# Mutations in a minibinder against ribosome-recycling factor

The target is ribosome-recycling factor from the Terrabacteria group.

Target sequence: MSEALDTLFKNGTEKMEKAINQLHREFSTVRTGRANPAMLDKVMVEYYGAPTPLKQMAQVTVSEGTSLVIAPFDKSILKEVEKAIIKAELGVAPNNDGVSVRLNFPPLTEEKRKEITKDVKKFGEEAKVQVRNVRRDMTDELKKLEKSENLPEDMVKDNQDKIQKLTDKYTAIIDKEVTEKDKEVMTV

Starting binder: QRGGLTPSEQRELDRLLRRAREERLSPEGEREIERLAQEVIAAAQQGRDAWDALDALALAIIRHAQ

In silico complex, binder last:
């Protein structure tokens, strides 16, 4: 009885967390006006015949807030590092000086910032749709439990209210994260 | 059921209407936003959850913003 309700809320919460995690992944693809080593998280370099994450084989430092300096621990692979960075299409050409690879990011234009902010807001609204779909699924499952477990009417009503409160919690988290990301994008 | 928007729905509608007034929208966008706003009102009057219409309205404002 209460185990079925506990499972309902556990499963619903996990699905709402997945919507938040997807939002975070989408935000990680959004370029801001600052150089961030996280921009390189997805870059893979051929190392001894295997794709290897760049961050495992190179020191990445931020220079002057707008540049990334990538110094491989093994200098012999510098050209492979450069190739991987070009392949990643980060929007800037790498500058190879024989010791390290440097990425100089130009400032975003106001038009580009508006475009990025539009995407950030869209991602947030889509995440809230996912959260509200979970709420609907939870409400439907609660109605099935009412019939199969013969739950008291008061208990069903209390748990419907709890489902709504859970939903409001996650939509508020999404709104906060969108606001914070918008602020990051607009900061020069 | 209730004949109006919940507090959460009302706050979202107010937010979206404020955003729409601040945006420069195409004539097609203005018509779609008017239609979706009517769907929010209709859902509330029928005692239905208005969130599908509110979500569509939010995305339409973003889509049609210039």
């Amino acid at each position: 009885m209460s185990e079925a309700l506990d499972t309902l809320f556990k499963n619903g919460t996990e699905k709402m967390e997945k919507a938040i995690n997807q939002l975070h992944r989408e935000f990680s693809t959004v370029r801001t006006g600052r150089a961030n080593p996280a921009m390189l998280d997805k870059v893979m370099v051929e190392y001894y015949g295997a794709p290897t994450p760049l961050k495992q084989m190179a020191q990445v430092t931020v220079s002057e807030g707008t540049s990334l300096v990538i110094a491989p621990f093994d200098k012999s692979i510098l050209k492979e590092v450069e190739k991987a960075i070009i392949k990643a299409e980060l929007g800037v050409a790498p500058n190879n000086d024989g010791v390290s690879v440097r990425l100089n990011f130009p400032p975003l234009t106001e038009e580009k910032r508006k475009e990025i902010t539009k995407d950030v807001k869209k991602f947030g609204e889509e995440a809230k749709v996912q959260v509200r779909n979970v709420r609907r699924d939870m409400t439907d499952e609660l109605k099935k439990l009412e019939k199969s477990e013969n739950l008291p009417e008061d208990m069903v009503k209390d748990n419907q209210d709890k489902i709504q409160k859970l939903t409001d919690k996650y939509t508020a988290i999404i709104d906060k994260e969108v606001t914070e990301k918008d602020k990051e994008v607009m900061t020069v | 059921q209730r004949g109006g928007l919940t507090p959460s729905e009302q706050r979202e509608l107010d937010r979206l209407l404020r955003r729409a007034r601040e945006e420069r929208l195409s004539p097609e966008g203005e018509r779609e936003i008017e239609r979706l706003a009517q769907e929010v009102i209709a859902a509330a009057q029928q005692g239905r959850d208005a969130w599908d219409a509110l979500d569509a309205l939010a995305l339409a404002i973003i889509r049609h913003a210039q």

All structures and changes in binding described here are computational predictions, not laboratory measurements.

1. W51Y and L59H, made together in the starting binder, give a predicted loss. Both sit in helix 3, where Trp51 rests against target Arg132 and Leu59 grazes target Lys122, Glu125 and Glu126. The variant has no reliably modelled binding position. A smaller ring at 51 or a more polar residue at 59 could weaken the packing, but their effects cannot be separated.

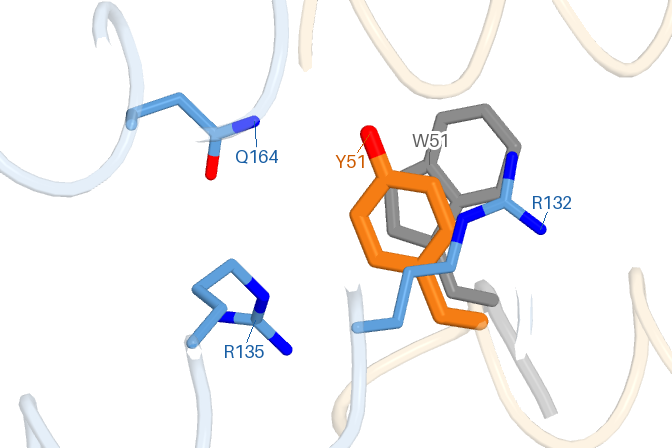
W51Y near target Arg132, Arg135 and Gln164, with the old side chain in gray, the new one in orange and target residues in blue. These views use one predicted model apiece and draw its polar contacts as dashes; the text goes by what most predictions agree on, which may be fewer bonds.

2. R15F produces a large predicted loss. In helix 1 of the starting binder, Arg15 forms a salt bridge with target Glu125 while lying near the like charge of target Lys128. With phenylalanine, the placement of the binder becomes uncertain. The ring cannot replace the salt bridge, which may matter in this particular sequence.

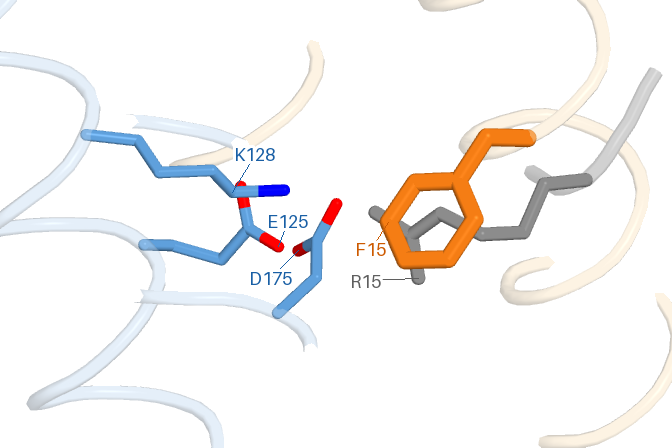
R15F with target Glu125, Lys128 and Asp175.

3. A58G leaves predicted binding essentially unchanged and is not kept. The methyl group of binder Ala58, in helix 3, lies against target Glu125, which glycine hardly reaches. Binder Arg19 also loses its close approach to the positive target Lys121. Either the methyl contributes little, or reduced repulsion offsets its removal.

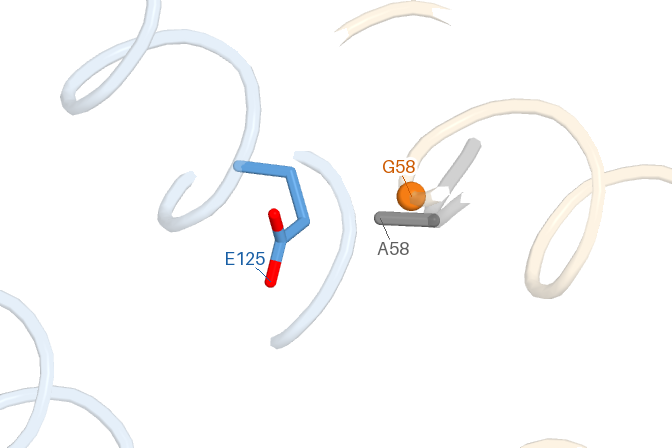
A58G beside target Glu125.

4. With E12V, the predicted loss is large. Binder Glu12, in helix 1, forms a salt bridge with target Lys128, although it also sits near the negative target Glu125. The variant yields no dependable complex. Valine is short and uncharged, so the result suggests that the acid's attraction to the target outweighs the nearby repulsion.

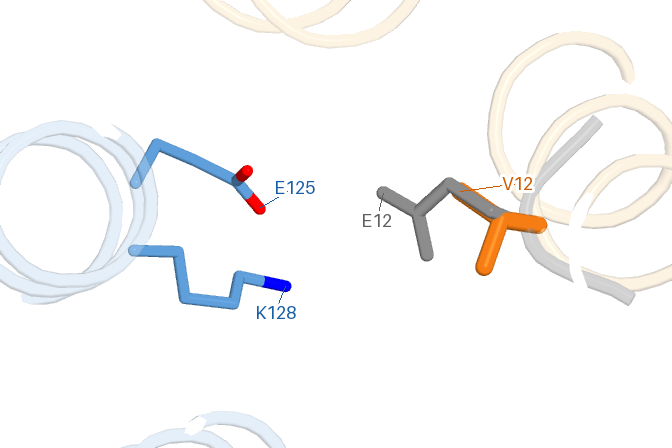
E12V superimposed on the earlier design's pose, with target Glu125 and Lys128.

5. R15K makes no appreciable difference to predicted binding, and the starting binder remains the current lead. Lys15 pairs with target Asp175 in place of Glu125 and stays near target Lys128, while binder Glu12 loses its salt bridge to that lysine. Position 15 can thus reach either acid, and the rearranged charges appear roughly to balance.

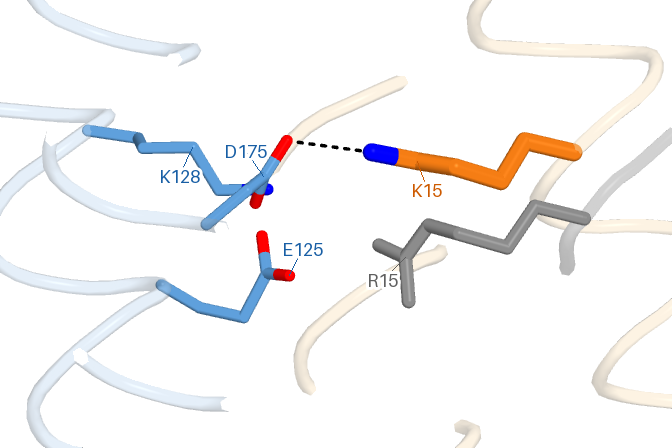
R15K among target Glu125, Lys128 and Asp175.

6. Combining A58D with A65M leads to a large predicted loss. Binder Ala58 originally touches target Glu125, and Ala65, in the terminal loop, has a backbone hydrogen bond with target Lys118. The new contacts cannot be assigned with confidence. An aspartate facing Glu125 would plausibly be repelled, though the bulkier methionine may also contribute.

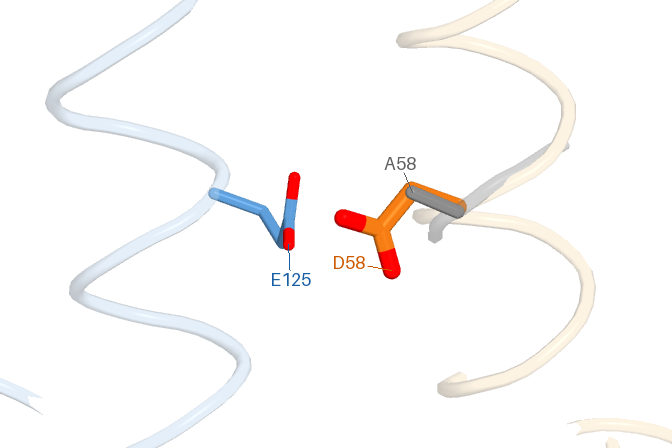
A58D overlaid on the earlier design's pose, next to target Glu125.

7. A58G and I62V together bring a predicted gain, and this variant becomes the current lead. In helix 3, binder Ile62 contacts target Lys118, Lys121, Lys122 and Glu125, with a backbone hydrogen bond to Lys118. Val62 retains the packing against Lys121 and Lys122, and Gly58 only skims Glu125. Binder Arg15 gains a salt bridge to target Asp175, although binder Glu12 also approaches that acid. Since A58G alone is neutral, valine appears responsible, by itself or in concert with glycine. Smaller side chains may let the helices settle differently.

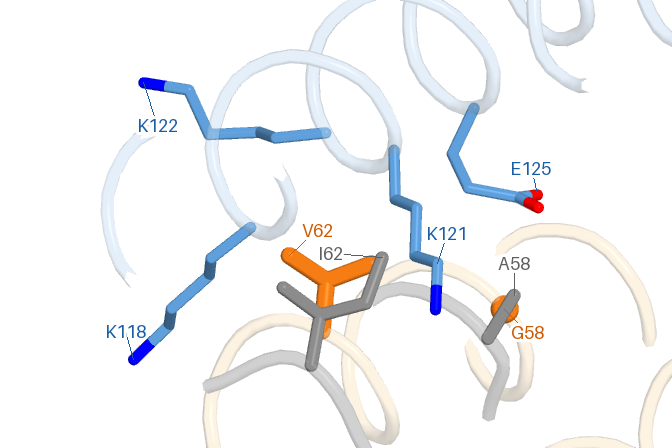
I62V and A58G with target Lys118, Lys121, Lys122 and Glu125.

8. R15F paired with L59M gives a predicted gain, and both mutations are carried forward. Binder position 15 trades salt bridges with target Glu125 and Asp175 for packing against Asp175, and no longer holds a positive charge near target Lys128. Position 59 shifts from target Glu125 and Val129 to Glu125 and Glu126. R15F alone causes a large predicted loss in variant 2, so its effect seems to depend on context. Met59, the earlier Gly58 and Val62, or all three may accommodate the ring.

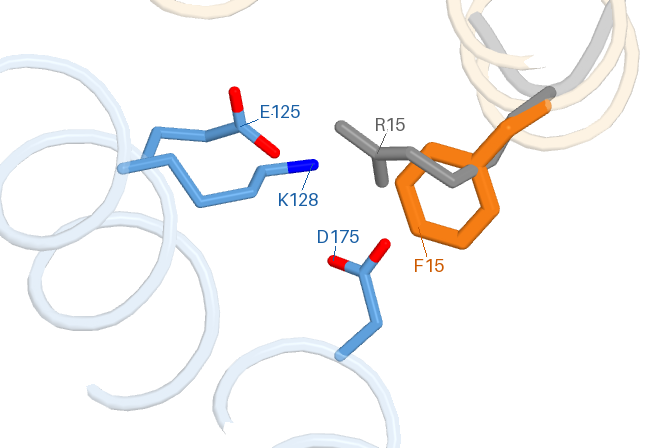
R15F alongside target Glu125, Lys128 and Asp175.

9. S8A with E12R results in a large predicted loss. In helix 1 of the current lead, Ser8 touches target Gln164 and hydrogen-bonds to target Asp168, while Glu12 forms salt bridges with target Lys128 and Arg132. The variant cannot be placed reliably. Alanine removes the hydroxyl and arginine directs a positive charge at two basic residues, so either could account for the outcome.

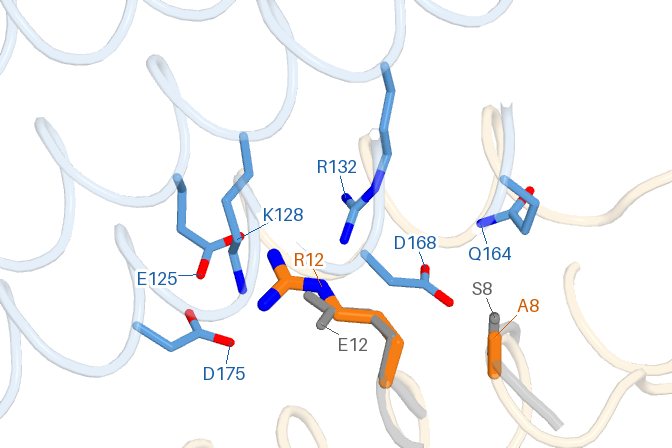
E12R and S8A laid over the earlier design's pose, with target Glu125, Lys128, Arg132, Gln164, Asp168 and Asp175.

10. For F15Y plus R19I, a large loss is predicted. Binder Phe15 lies against target Asp175, and Arg19, one turn along helix 1, contacts target Lys121 and pairs with target Glu125. Afterwards Tyr15 only brushes target Glu125, Lys128 and Asp175, and Ile19 scarcely meets Glu125. Removal of the salt bridge is a plausible cause, but a cost from the added hydroxyl cannot be excluded.

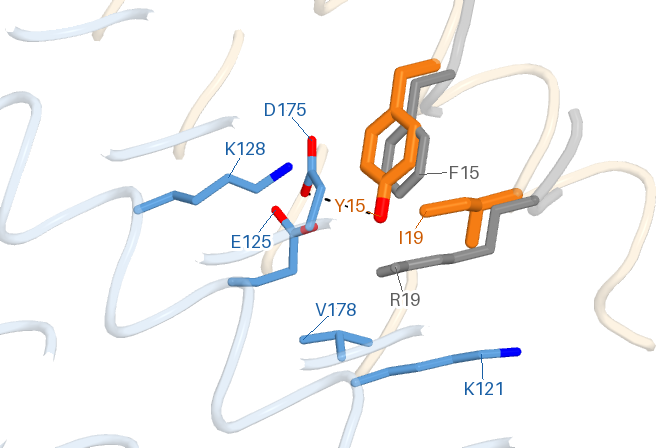
F15Y and R19I with target Lys121, Glu125, Lys128, Asp175 and Val178.

11. G58L causes a large predicted loss. Binder Gly58 makes only marginal contact with target Glu125, and the leucine variant has no well-defined binding position. Light contact need not mean there is a cavity to fill: the helices probably pass too closely here to admit a branched side chain.

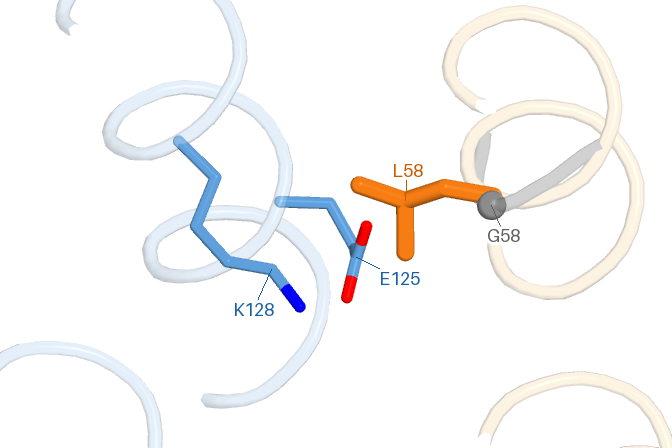
G58L superimposed on the earlier design's pose, near target Glu125 and Lys128.

12. S8N on its own gives a large predicted loss. Binder Ser8 fits against target Gln164 and hydrogen-bonds to target Asp168, whereas no trustworthy arrangement emerges with asparagine. An amide can also donate hydrogen bonds, so polarity alone seems insufficient. The short reach of the serine hydroxyl may be what suits this site.

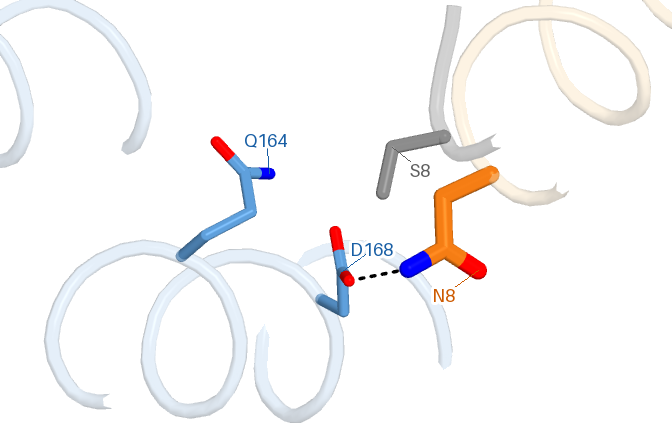
S8N beside target Gln164 and Asp168.

13. G58K and the reversion M59L together incur a large predicted loss. In the current lead, Gly58 grazes target Glu125 and Met59 lies along target Glu125 and Glu126. The variant's contacts are uncertain. Lysine could in principle pair with Glu125, but its bulk may crowd the interface, as suggested for leucine in variant 11. Removing the methionine may add to the cost.

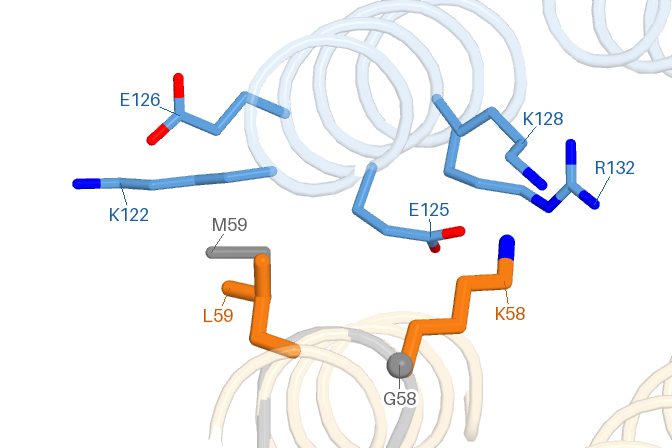
G58K and M59L with target Lys122, Glu125, Glu126, Lys128 and Arg132.

14. The variant carrying L16H and V62D shows a large predicted loss. Binder Leu16, in helix 1, hardly contacts target Glu125, while Val62 nestles against target Lys121 and Lys122. No convincing complex is modelled, even though aspartate complements the charge of those lysines. Position 62 may need nonpolar contact with their hydrocarbon stems, or histidine at 16 may disturb the binder's own packing.

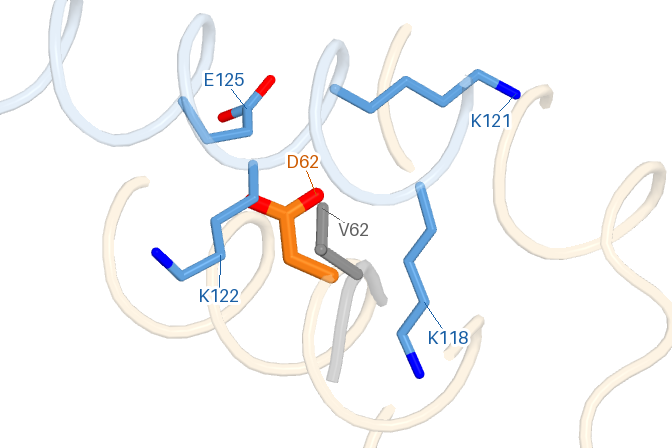
V62D overlaid on the earlier design's pose, with target Lys118, Lys121, Lys122 and Glu125.

15. G58A combined with M59F yields a large predicted loss. The light contact of binder Gly58 with target Glu125, and the packing of Met59 against target Glu125 and Glu126, give way to an uncertain placement. A rigid ring may fit less well than flexible methionine. Alanine is tolerated at 58 in the starting binder, but it is not tested alone in this background.

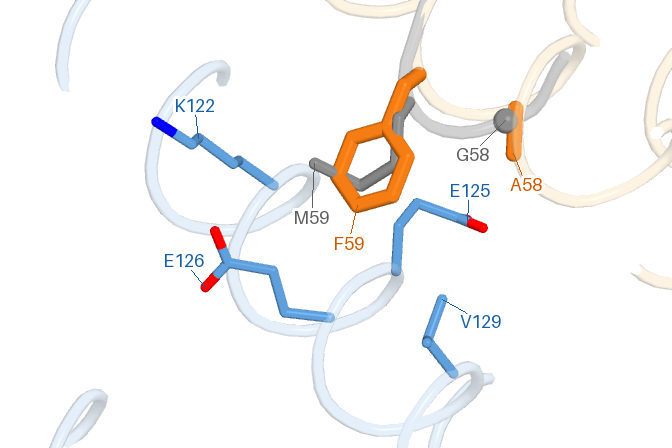
M59F and G58A with target Lys122, Glu125, Glu126 and Val129.

16. R63M delivers a predicted gain and is adopted into the current lead. Binder Arg63, near the end of helix 3, only just reaches target Lys118. Met63 rests against target Lys122 and has a backbone hydrogen bond with Lys118. Replacing a positive side chain with a long, neutral one probably eases the approach to this lysine-rich patch.

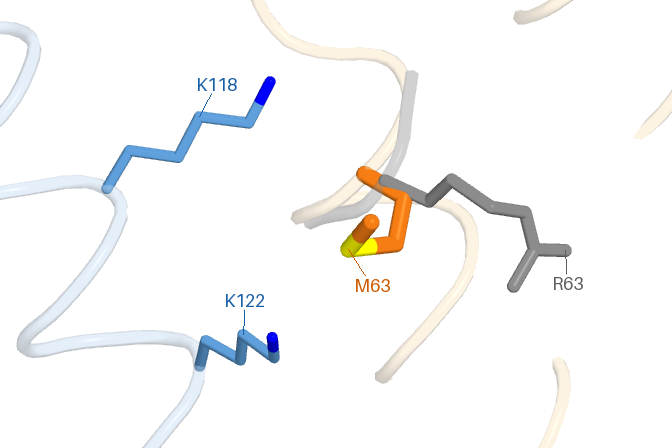
R63M near target Lys118 and Lys122.

17. R19K with W51D produces a large predicted loss, so the current lead stands. Binder Arg19 contacts target Lys121 and pairs with target Glu125, but Lys19 holds no consistent contact. Binder Trp51 lies against target Arg132 and Arg135. Asp51 still touches Arg132 and forms salt bridges with target Arg135 and Arg136, and binder Glu12 is no longer close to the like charge of Glu125. These apparently favorable changes may fail to compensate for losing the Arg19 contacts, the broad indole surface, or both.

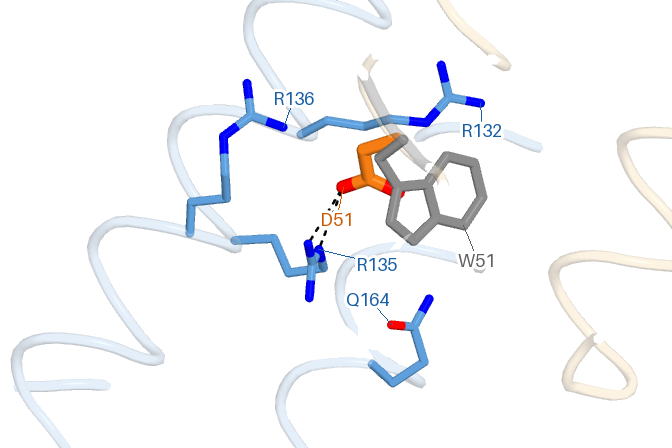
W51D with target Arg132, Arg135, Arg136 and Gln164.

The best design overall is variant 16, which carries R15F, A58G, L59M, I62V and R63M. It shows a large predicted gain over the starting binder, and its interface is modelled with confidence.

Final binder: QRGGLTPSEQRELDFLLRRAREERLSPEGEREIERLAQEVIAAAQQGRDAWDALDALGMAIVMHAQ

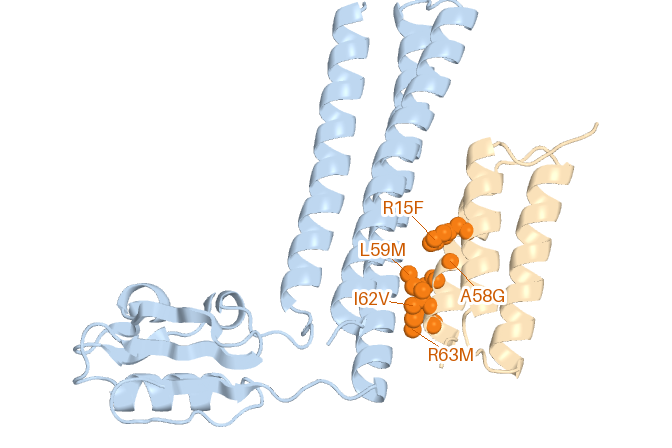
The whole final complex, with the target in pale blue, the binder in pale orange and side chains that differ from the start as orange spheres.

The target presents a highly charged helical surface to binder helices 1 and 3. On helix 1, the predictions favor a small hydroxyl at position 8 for target Asp168 and an acid at 12 for target Lys128 and Arg132, each supported by a single mutation. Arginine at 19, reaching target Glu125, is also favored, though only paired mutations test it. Phenylalanine at 15 suits target Asp175 in the company of Gly58, Met59 and Val62, but not in the starting sequence. Binder Arg11 and the loop residue Glu23 add untested salt bridges to target Asp168 and Lys121, respectively.

On helix 3, the predictions favor a minimal residue at 58 and nonpolar side chains against the stems of charged target residues: Trp51 on Arg132 and Arg135, Met59 on Glu125, and Val62 and Met63 on the patch formed by Lys118, Lys121 and Lys122. Binder Asp52 and Asp55, also untested, pair with target Arg136 and Arg132, respectively. The changes to avoid are bulk at 58, asparagine at 8 and removal of the acid at 12. Aspartate at 51, 58 or 62 and rings at 59 also look unfavorable, although each appears only alongside another mutation.